# Fitting a minibinder to a bacterial chi subunit

How can a small helical protein cover exposed aromatic rings while also satisfying the acidic side chains and loop backbone around them? That was the problem posed by a site on a putative bacterial DNA polymerase III subunit chi. Burying nonpolar surface is generally favorable, but polar groups that lose their water need new partners.

Target sequence: MTRVDFYVLPDQKDNGRVLLACRLIDKAYHLGHTLYVLAASEAQAAALDDLLWTFRQDSFIPHERYPLTGENDSPILIGTRLAPDRHAQVLINFSNELPEDFARFERVVELVDQSPEVLAKSRERFRRYRDHGLTPETHKL

Starting binder: MDPEVLKSIEEIERELEELVAKTGSKEAIMLYEQFLNFRDGKYKKPAKVKIAKIKLSNFFSIIKKLRAKQ

The two are predicted to dock like this:
């Protein structure tokens, strides 16, 4: 059964949620997990792609933008479409919606900050996960 | 490929091979593996030449730090 984790940041600093995503991706990669980031926009996907290269000087996490014209073999993919079948372990959801395919993932990660809009959308998704019979866990950072 | 990027890749490769041969350190071997994965495009390289140059500069910086520990 899918595990849902809400990580709640204590502020609304610029790039706070995106930097947190980079740290979670780093951890997942070094544990040998596949991970998909469902971005809200192509601009956000591009920013995450760049930031994964630069958020630490020694960051060399293999990652790719999805979809591609070729094969997607990277353990970490970033896109605005639903994930490919091979990336079914961890989903990081930036899309503001309940992802249609959320239940096929082992783990869904929701990132929350203190922005009123983000809070409101996150509360809605929290309720929707509960309506699907899940018990999301909240991690106040 | 950008000629400056290609030149940097060749220089980094020589530096890392020398560092691994001289030290055999776990840190040098790990950095060399990371470099080969980056060079060989096993996963997509940064889309922007600017980002690629930053990462290549990071390799030089880390090599310099590791040499200073000798």
């Amino acid at each position: 059964m899918t595990r849902v984790d809400f990580y709640v940041l204590p502020d609304q600093k610029d790039n706070g949620r995106v930097l947190l995503a980079c740290r979670l991706i780093d951890k997942a990669y070094h544990l040998g997990h596949t991970l998909y980031v469902l971005a809200a926009s192509e601009a956000q996907a591009a920013a995450l792609d760049d930031l994964l290269w630069t958020f630490r000087q020694d960051s060399f996490i293999p990652h790719e933008r999805y979809p591609l014209t070729g094969e997607n073999d990277s353990p970490i993919l970033i896109g605005t479409r639903l994930a490919p079948d091979r990336h079914a372990q961890v989903l990081i959801n930036f899309s503001n919606e309940l992802p249609e395919d959320f239940a096929r993932f082992e783990r869904v990660v929701e990132l929350v900050d203190q922005s009123p809009e983000v809070l409101a959308k996150s509360r809605e998704r929290f309720r929707r996960y509960r309506d699907h019979g899940l018990t999301p866990e909240t991690h106040k950072l | 490929m950008d000629p400056e990027v290609l030149k940097s890749i060749e220089e980094i490769e020589r530096e890392l091979e020398e560092l691994v041969a001289k030290t055999g350190s776990k840190e040098a071997i790990m950095l060399y593996e990371q470099f080969l994965n980056f060079r060989d495009g096993k996963y997509k390289k940064p889309a922007k030449v600017k980002i690629a140059k930053i990462k290549l500069s990071n390799f030089f910086s880390i090599i310099k730090k590791l040499r200073a520990k000798q």

All structures and outcomes described here were computed, and none was measured in an experiment. Each trial made substitutions in the baseline, meaning the best design up to that point. Substitutions always refer to the binder, and target residues are identified as such. The first baseline was the starting design, which the model could not place reliably on the target.

## Trial 1: Gln34Trp and Lys55Tyr

With Gln34Trp in helix 2 and Lys55Tyr in helix 3, the modelled interface deteriorated. Both exchanged flexible polar side chains for aromatic rings, which offer more surface to bury but need room. Neither design had a dependable pose, so contacts could not explain the result, and the baseline stayed.

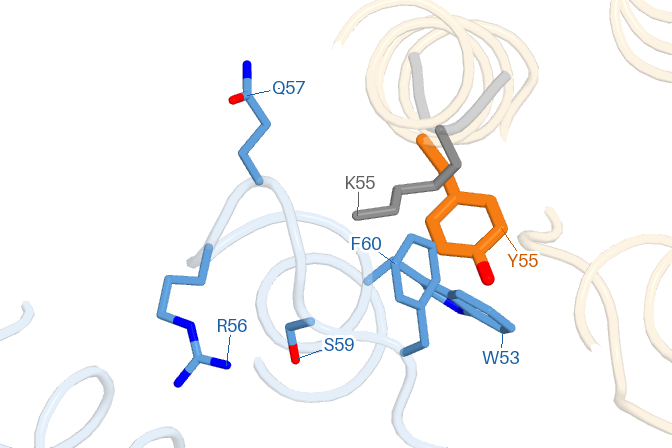
Lys55Tyr near target Trp53, Arg56 and Phe60, with the old side chain in gray, the new one in orange and target residues in blue. Throughout, dashed lines are the polar contacts of just the one model drawn; the text follows the consensus of the predictions, so the two can differ.

## Trial 2: Ile51Leu and Asn58Asp

The helix 3 pair Ile51Leu and Asn58Asp was predicted to diminish binding and was dropped. One moved a hydrocarbon branch, and the other turned a neutral amide into an acid. The binder's placement remained uncertain, leaving no contacts to compare.

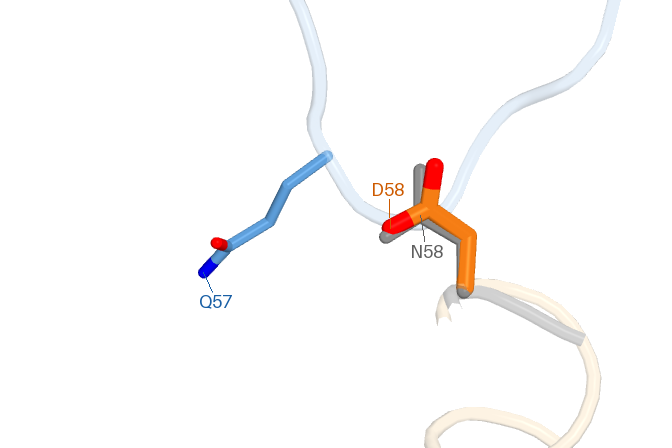
Asn58Asp beside target Gln57, with the old binder overlaid on the new pose.

## Trial 3: Phe38Asn and Ile62Val

Combining Phe38Asn in helix 2 with Ile62Val in helix 3 was computed to be unfavorable, so neither was kept. Both reduced nonpolar surface. That may have left less to bury against the target, although no reliable pose supported this inference.

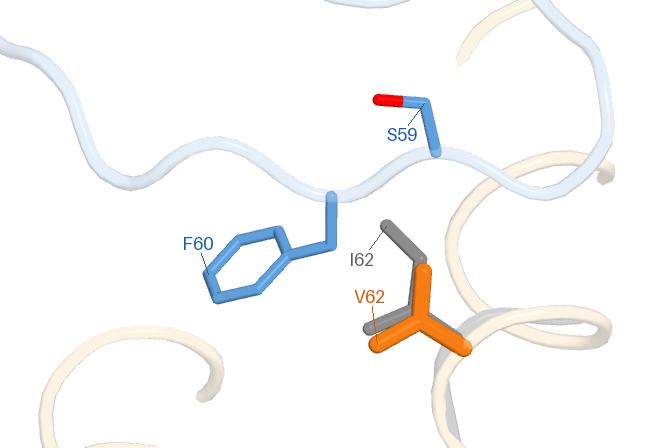
Ile62Val in an overlay near target Ser59 and Phe60.

## Trial 4: Arg14Gln, Lys45Asn and Asn58Asp

Arg14Gln in helix 1, Lys45Asn in the loop between helices 2 and 3, and Asn58Asp were together expected to reduce affinity. Each made the binder less positive, possibly a drawback near acidic residues, but the geometry was unresolved. The baseline was retained.

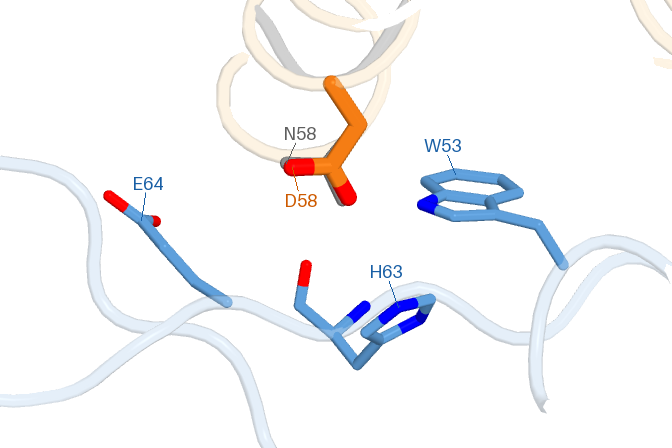
Asn58Asp in an overlay with target Trp53, His63 and Glu64.

## Trial 5: Lys44Tyr and Ile62Lys

A variant carrying Lys44Tyr and Ile62Lys was less likely to bind, by the model, and was set aside. The loop traded a charge for a ring, while helix 3 traded hydrocarbon for a charge. No trustworthy contacts showed which mattered.

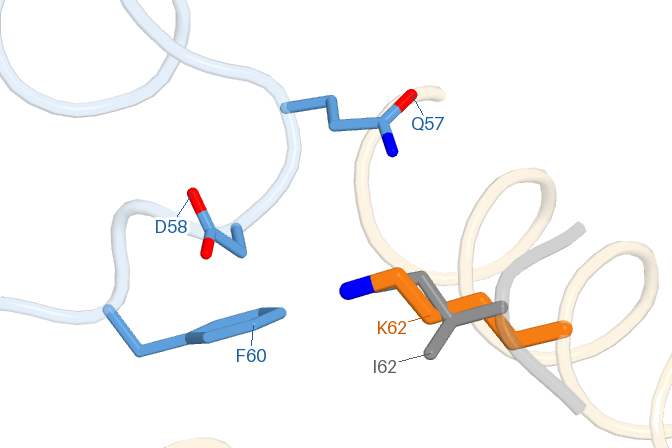
Ile62Lys near target Gln57, Asp58 and Phe60.

## Trial 6: Tyr43Thr, Lys44Trp and Ile51Phe

The loop substitutions Tyr43Thr and Lys44Trp, joined by Ile51Phe in helix 3, were predicted to diminish binding. They removed one ring and added two elsewhere, yet the extra aromatic surface produced no well-defined complex. The baseline stood.

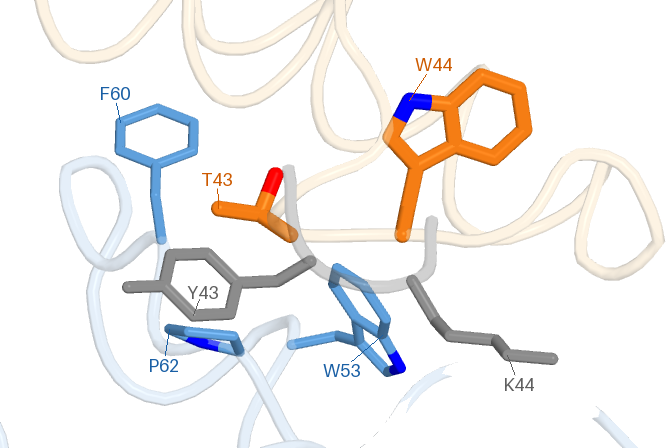
Tyr43Thr and Lys44Trp in an overlay with target Trp53, Phe60 and Pro62.

## Trial 7: Asn58Asp and Ser61Lys

When Asn58Asp was paired with Ser61Lys, the modelled interface deteriorated. Opposite charges a turn apart can stabilize a helix, but that need not help it recognize a partner. The variant still lacked a credible placement and was discarded.

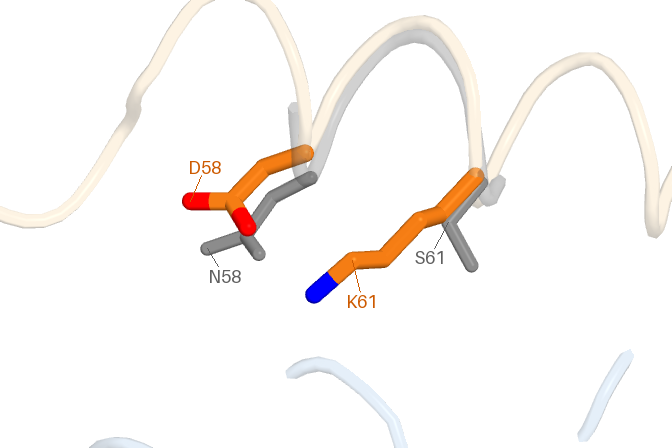
Asn58Asp and Ser61Lys in an overlay, with no target residue near enough to draw.

## Trial 8: Gln34Val, Pro46Met and Ser61Leu

Gln34Val, Pro46Met and Ser61Leu were computed to be unfavorable as a set and were not adopted. Helices 2 and 3 became more hydrophobic, and the loop lost a rigid proline. A looser loop was one possible cost, though the uncertain pose left the cause open.

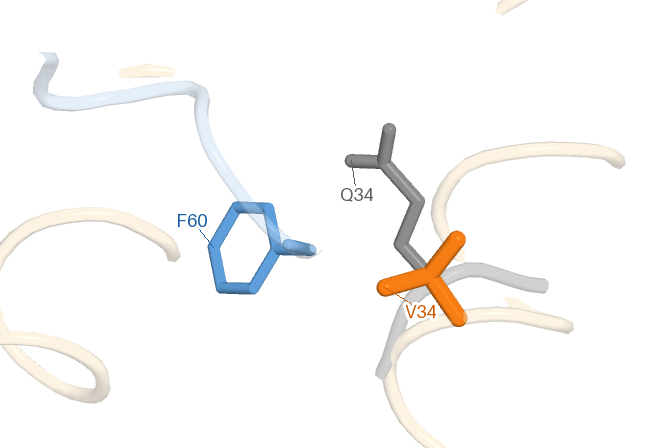
Gln34Val beside target Phe60.

## Trial 9: Lys44Arg and Asn58Asp

Introducing Lys44Arg alongside Asn58Asp was expected to reduce affinity, leaving the baseline in place. Arginine preserved the loop's charge, so the new acid was the sharper chemical change. Without usable contacts or a separate test, however, neither could be blamed.

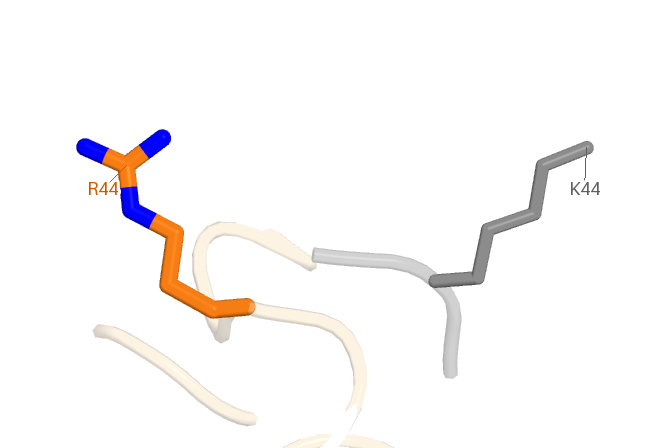
Lys44Arg in an overlay, with no target residue within drawing range.

## Trial 10: Tyr43Lys and Phe59Tyr

By the model, Tyr43Lys with Phe59Tyr made the design less likely to bind. The loop lost an aromatic side chain, and a helix 3 ring gained a hydroxyl that would be costly to bury unpaired. Their surroundings could not be established, and both were dropped.

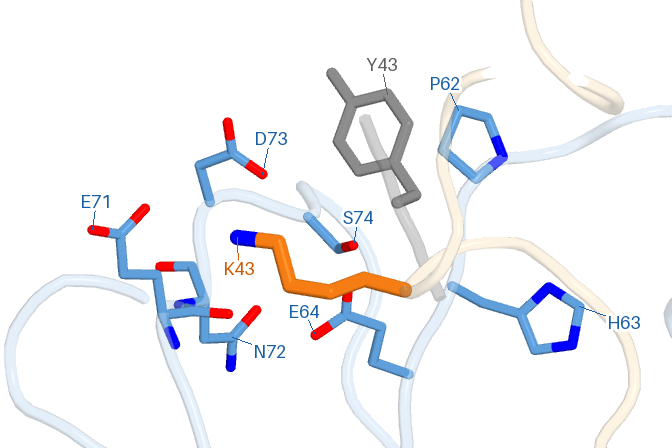
Tyr43Lys near target Pro62, Glu64, Asn72 and Asp73.

## Trial 11: Tyr43Glu, Lys48Arg and Phe59Leu

The modelled interface deteriorated with Tyr43Glu and Lys48Arg in the loop and Phe59Leu in helix 3. Losing two rings while gaining an acid may have suited this aromatic, acidic site poorly, but no firm pose confirmed it. The baseline was unchanged.

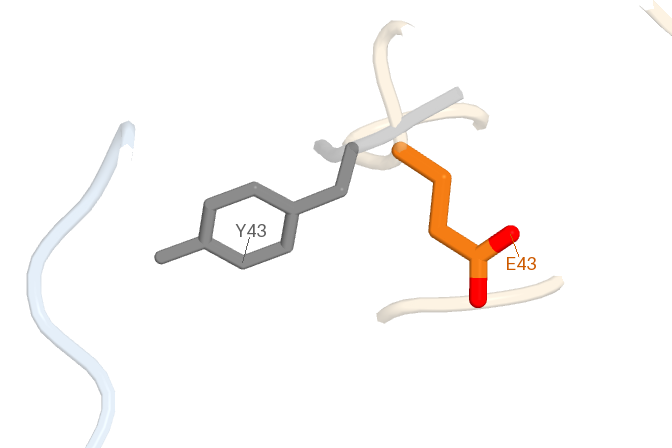
Tyr43Glu in an overlay, with no target residue close enough to appear.

## Trial 12: Tyr43Glu, Pro46Lys and Lys48Leu

Three loop substitutions, Tyr43Glu, Pro46Lys and Lys48Leu, were predicted to diminish binding and were rejected. They altered the loop's charge pattern, shape and stiffness at once. The complex was too uncertain to separate those effects.

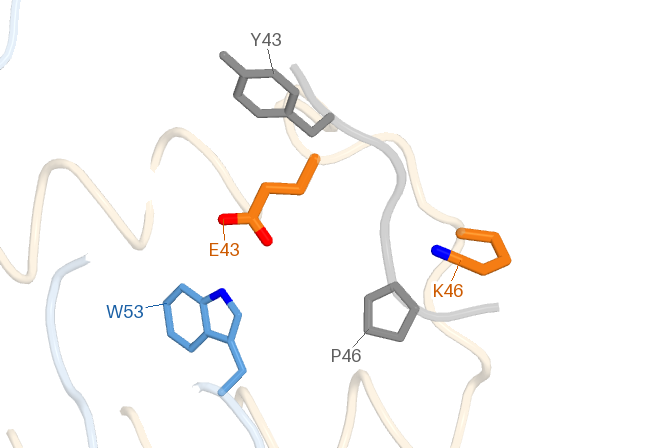
Tyr43Glu and Pro46Lys in an overlay near target Trp53.

## Trial 13: Lys7Glu and Asn58Asp

Lys7Glu, a charge reversal in helix 1, together with Asn58Asp was computed to be unfavorable. Again there were no reliable contacts, and the starting design remained the baseline. Every variant with aspartate at binder position 58 had fared worse, suggesting a poor match, although it was never tested alone.

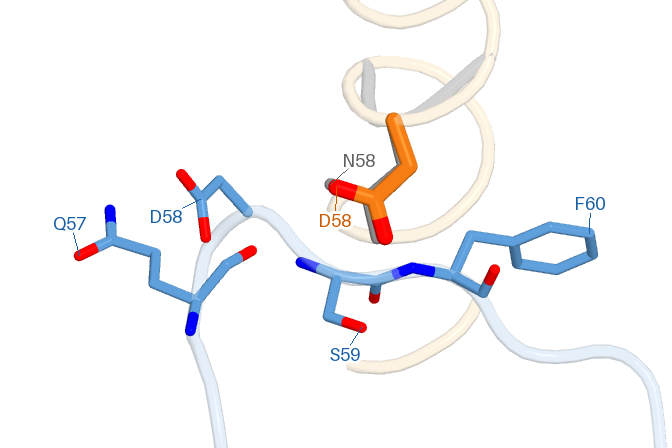
Binder Asn58Asp in an overlay with target Gln57, Asp58, Ser59 and Phe60.

## Trial 14: Met30Lys, Lys55Ala and Asn58Ser

Met30Lys in helix 2, with Lys55Ala and Asn58Ser in helix 3, was predicted to boost binding greatly. All three entered the baseline, and a well-defined pose replaced the uncertain one.

Binder Ala55 rested against target Trp53, while binder Ser58 hydrogen-bonded to the backbone of target Gln57 and Ser59. Binder Lys30 only grazed target His30. Plausibly, replacing a long, charged lysine with a helix-friendly alanine let helix 3 approach the tryptophan ring. The gain nevertheless belonged to the whole set, since no substitution was isolated.

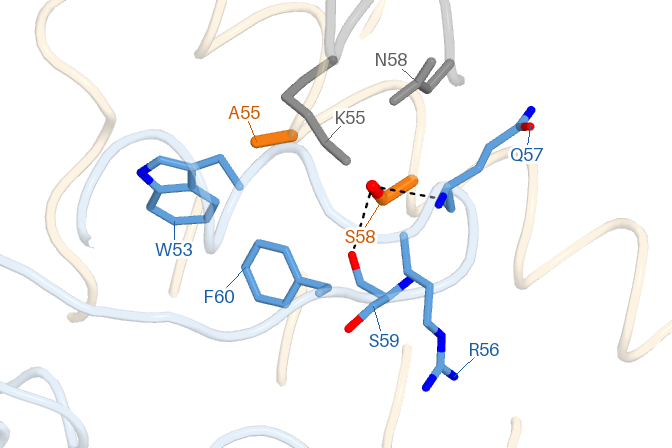
Lys55Ala and Asn58Ser with target Trp53, Gln57, Ser59 and Phe60.

## Trial 15: Gly41Ala, Lys42Ser and Tyr43Lys

After the adjacent loop substitutions Gly41Ala, Lys42Ser and Tyr43Lys, the modelled interface deteriorated sharply, so the trial 14 design was kept.

In that baseline, the backbone of binder Gly41 hydrogen-bonded to target Asn72. Binder Lys42 lay against target Asp73, their backbones joined by a hydrogen bond, and binder Tyr43 nestled against target Phe60, Pro62 and Pro75. The variant could no longer be placed reliably. Alanine may have restricted a turn that glycine allowed, or lysine may have been a poor replacement for tyrosine's broad ring on a nonpolar patch.

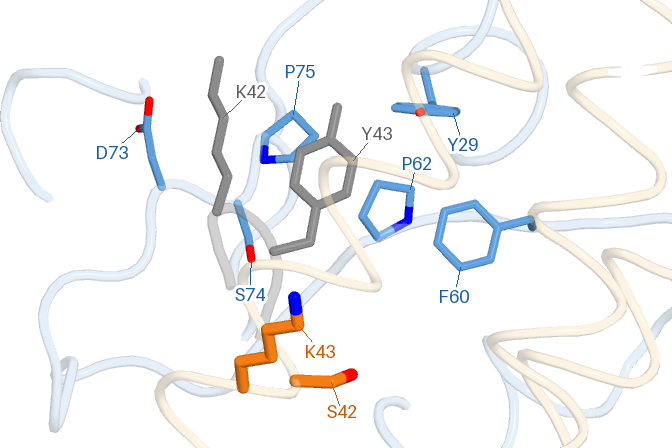
Tyr43Lys and Lys42Ser overlaid on the earlier pose, with target Phe60, Pro62, Asp73 and Pro75.

## Trial 16: Ser58Asn and Lys65Asn

Ser58Asn and Lys65Asn, both in helix 3, were expected to enhance affinity substantially, and both were carried forward.

Binder Ser58 had bonded to the backbone of target Gln57 and Ser59. The restored Asn58 hydrogen-bonded to the backbone of target Trp53, Arg56 and Ser59 and leaned on target Gln57. An amide reaches farther than serine's hydroxyl and has separate donor and acceptor groups, which probably suited this stretch of backbone. Yet the starting design also had Asn58, so its value apparently depended on the surrounding residues.

Binder Lys65 had formed a salt bridge with target Asp58, whereas Asn65 scarcely reached it. Exposed salt bridges often contribute little because water competes for both charges, which might explain why the loss was tolerated.

Elsewhere, binder Gln34 gained a hydrogen bond to the backbone of target Phe60, binder Ala55 gained contact with that same residue, and binder Ile51 reached target Thr54. Binder Tyr43 and Ser61 lost their contacts with target Phe60 and Asp58, respectively. Neither substitution alone could be credited with this rearrangement.

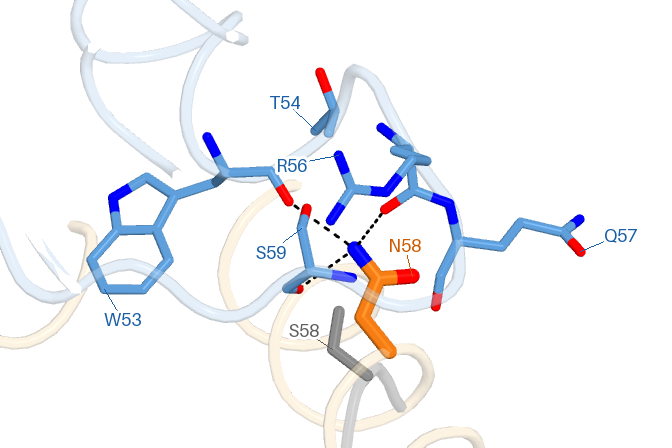
Ser58Asn among target Trp53, Thr54, Arg56, Gln57 and Ser59.

## Trial 17: Gln34Lys and Ile54Tyr

With Gln34Lys in helix 2 and Ile54Tyr in helix 3, the design was far less likely to bind, by the model. The baseline held.

Binder Gln34 had touched target Tyr29 and Phe60, hydrogen-bonding to the former and to the backbone of the latter. Binder Ile54 had sat against target Thr54. Lysine's side chain cannot accept hydrogen bonds as glutamine's can, and tyrosine may have been too bulky for the isoleucine's space. Both explanations remained inferences because the variant had no dependable pose.

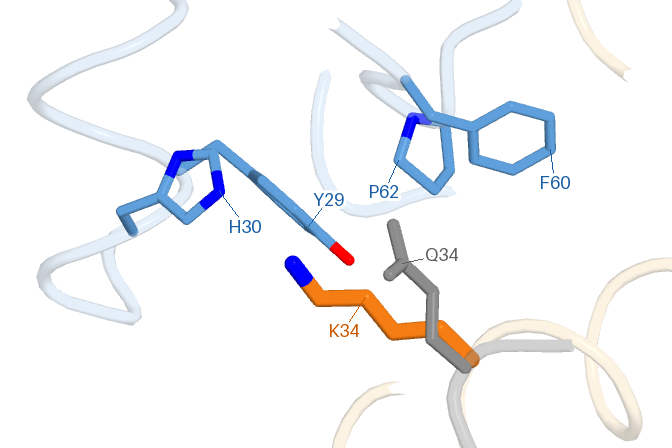
Gln34Lys overlaid on the earlier pose, with target Tyr29, His30, Phe60 and Pro62.

## Trial 18: Phe38Val, Ile51Val and Asn58Leu

The combination of Phe38Val, Ile51Val and Asn58Leu was computed to be strongly unfavorable and was discarded.

Binder Phe38 had met target Phe60, and binder Ile51 had spanned target Asp50, Trp53 and Thr54. The smaller valines may have left gaps there. Leucine resembles asparagine in size, but its side chain could supply none of the hydrogen bonds that binder Asn58 had made to the target backbone. Any of these changes could have contributed to the loss of a well-defined complex.

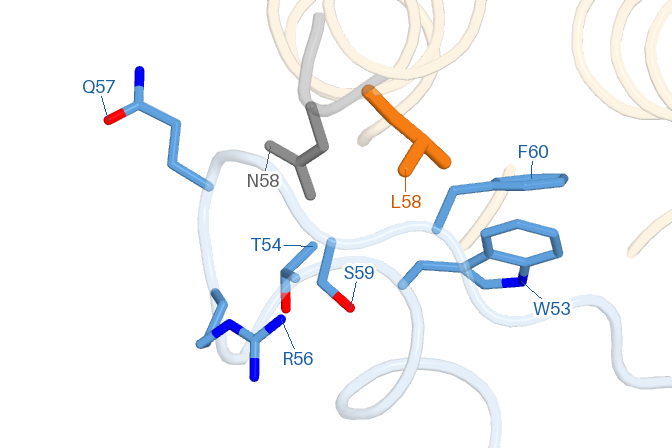
Asn58Leu with target Trp53, Arg56, Gln57 and Ser59.

## Trial 19: Tyr43Phe, Ala55Lys and Ile62Gln

Together, Tyr43Phe, Ala55Lys and Ile62Gln were predicted to diminish binding severely. The placement became uncertain, and none was retained.

Binder Ala55 had fitted against target Trp53 and Phe60, where the returning lysine probably lacked room. That reading agreed with the unresolved poses of the starting design and the Tyr55 variant. However, glutamine also added polarity where binder Ile62 had covered target Asp58, Ser59 and Phe60. Phenylalanine kept the ring with which binder Tyr43 had met target Pro62 and Pro75, losing only the hydroxyl, but even this milder change could not be cleared.

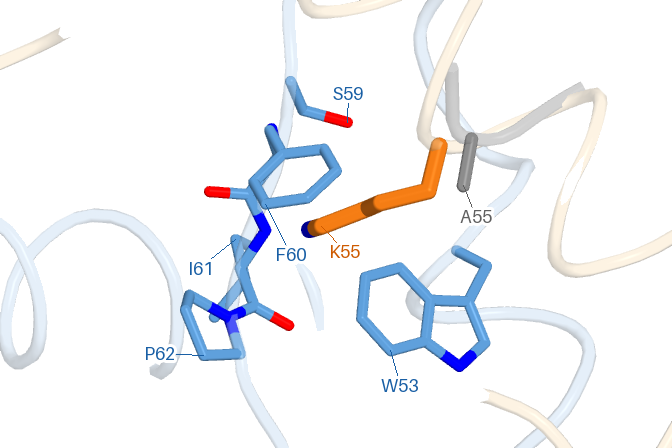
Ala55Lys overlaid on the earlier pose, with target Trp53, Ser59, Phe60 and Pro62.

## The resulting design

The best design overall came from trial 16: MDPEVLKSIEEIERELEELVAKTGSKEAIKLYEQFLNFRDGKYKKPAKVKIAKIALSNFFSIIKNLRAKQ

It differed from the start by Met30Lys, Lys55Ala and Lys65Asn, since position 58 had returned to asparagine. Its modelled interface was greatly improved and confidently placed.

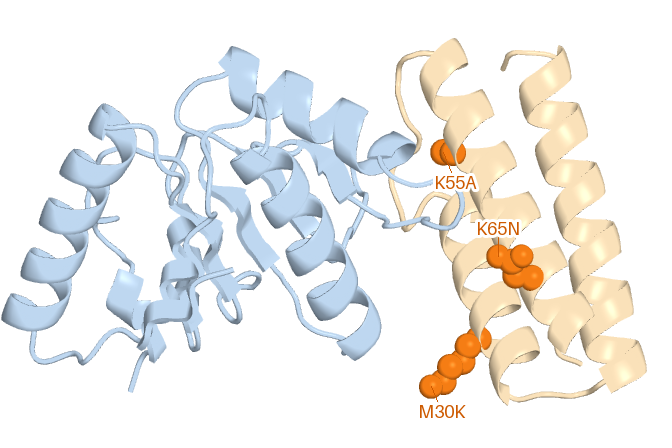
The whole final complex, with the target in pale blue, the binder in pale orange and side chains that differ from the start as orange spheres.

## What this target wants from a binder

The predictions favored close nonpolar packing around target Trp53 and Phe60. On the binder, that meant a small alanine at position 55, supported by Phe38, Pro46, Ile51, Phe59 and Ile62, with Ile54 against neighboring target Thr54. They also favored neutral amides at binder positions 34 and 58, where glutamine and asparagine hydrogen-bonded to the target backbone.

In the binder's loop, the preferred design kept Gly41 and Lys42 with their backbone hydrogen bonds, and the ring of Tyr43 against the target's prolines. Lysines suited the acidic surroundings: binder Lys48 formed a salt bridge with target Asp50, while binder Lys44 lay along target Glu64 and Asn72 and hydrogen-bonded to target Thr69 and, through its backbone, target Ser74.

The predictions disfavored variants with a large side chain at binder position 55, aspartate or leucine at 58, replacements for Gln34 or Tyr43, or smaller or more polar residues at 38 and 62. Because substitutions always came in groups, these preferences remained inferences about individual positions. Taken together, they pointed to a snug fit on the aromatic patch, with hydrogen-bond partners for the backbone beside it.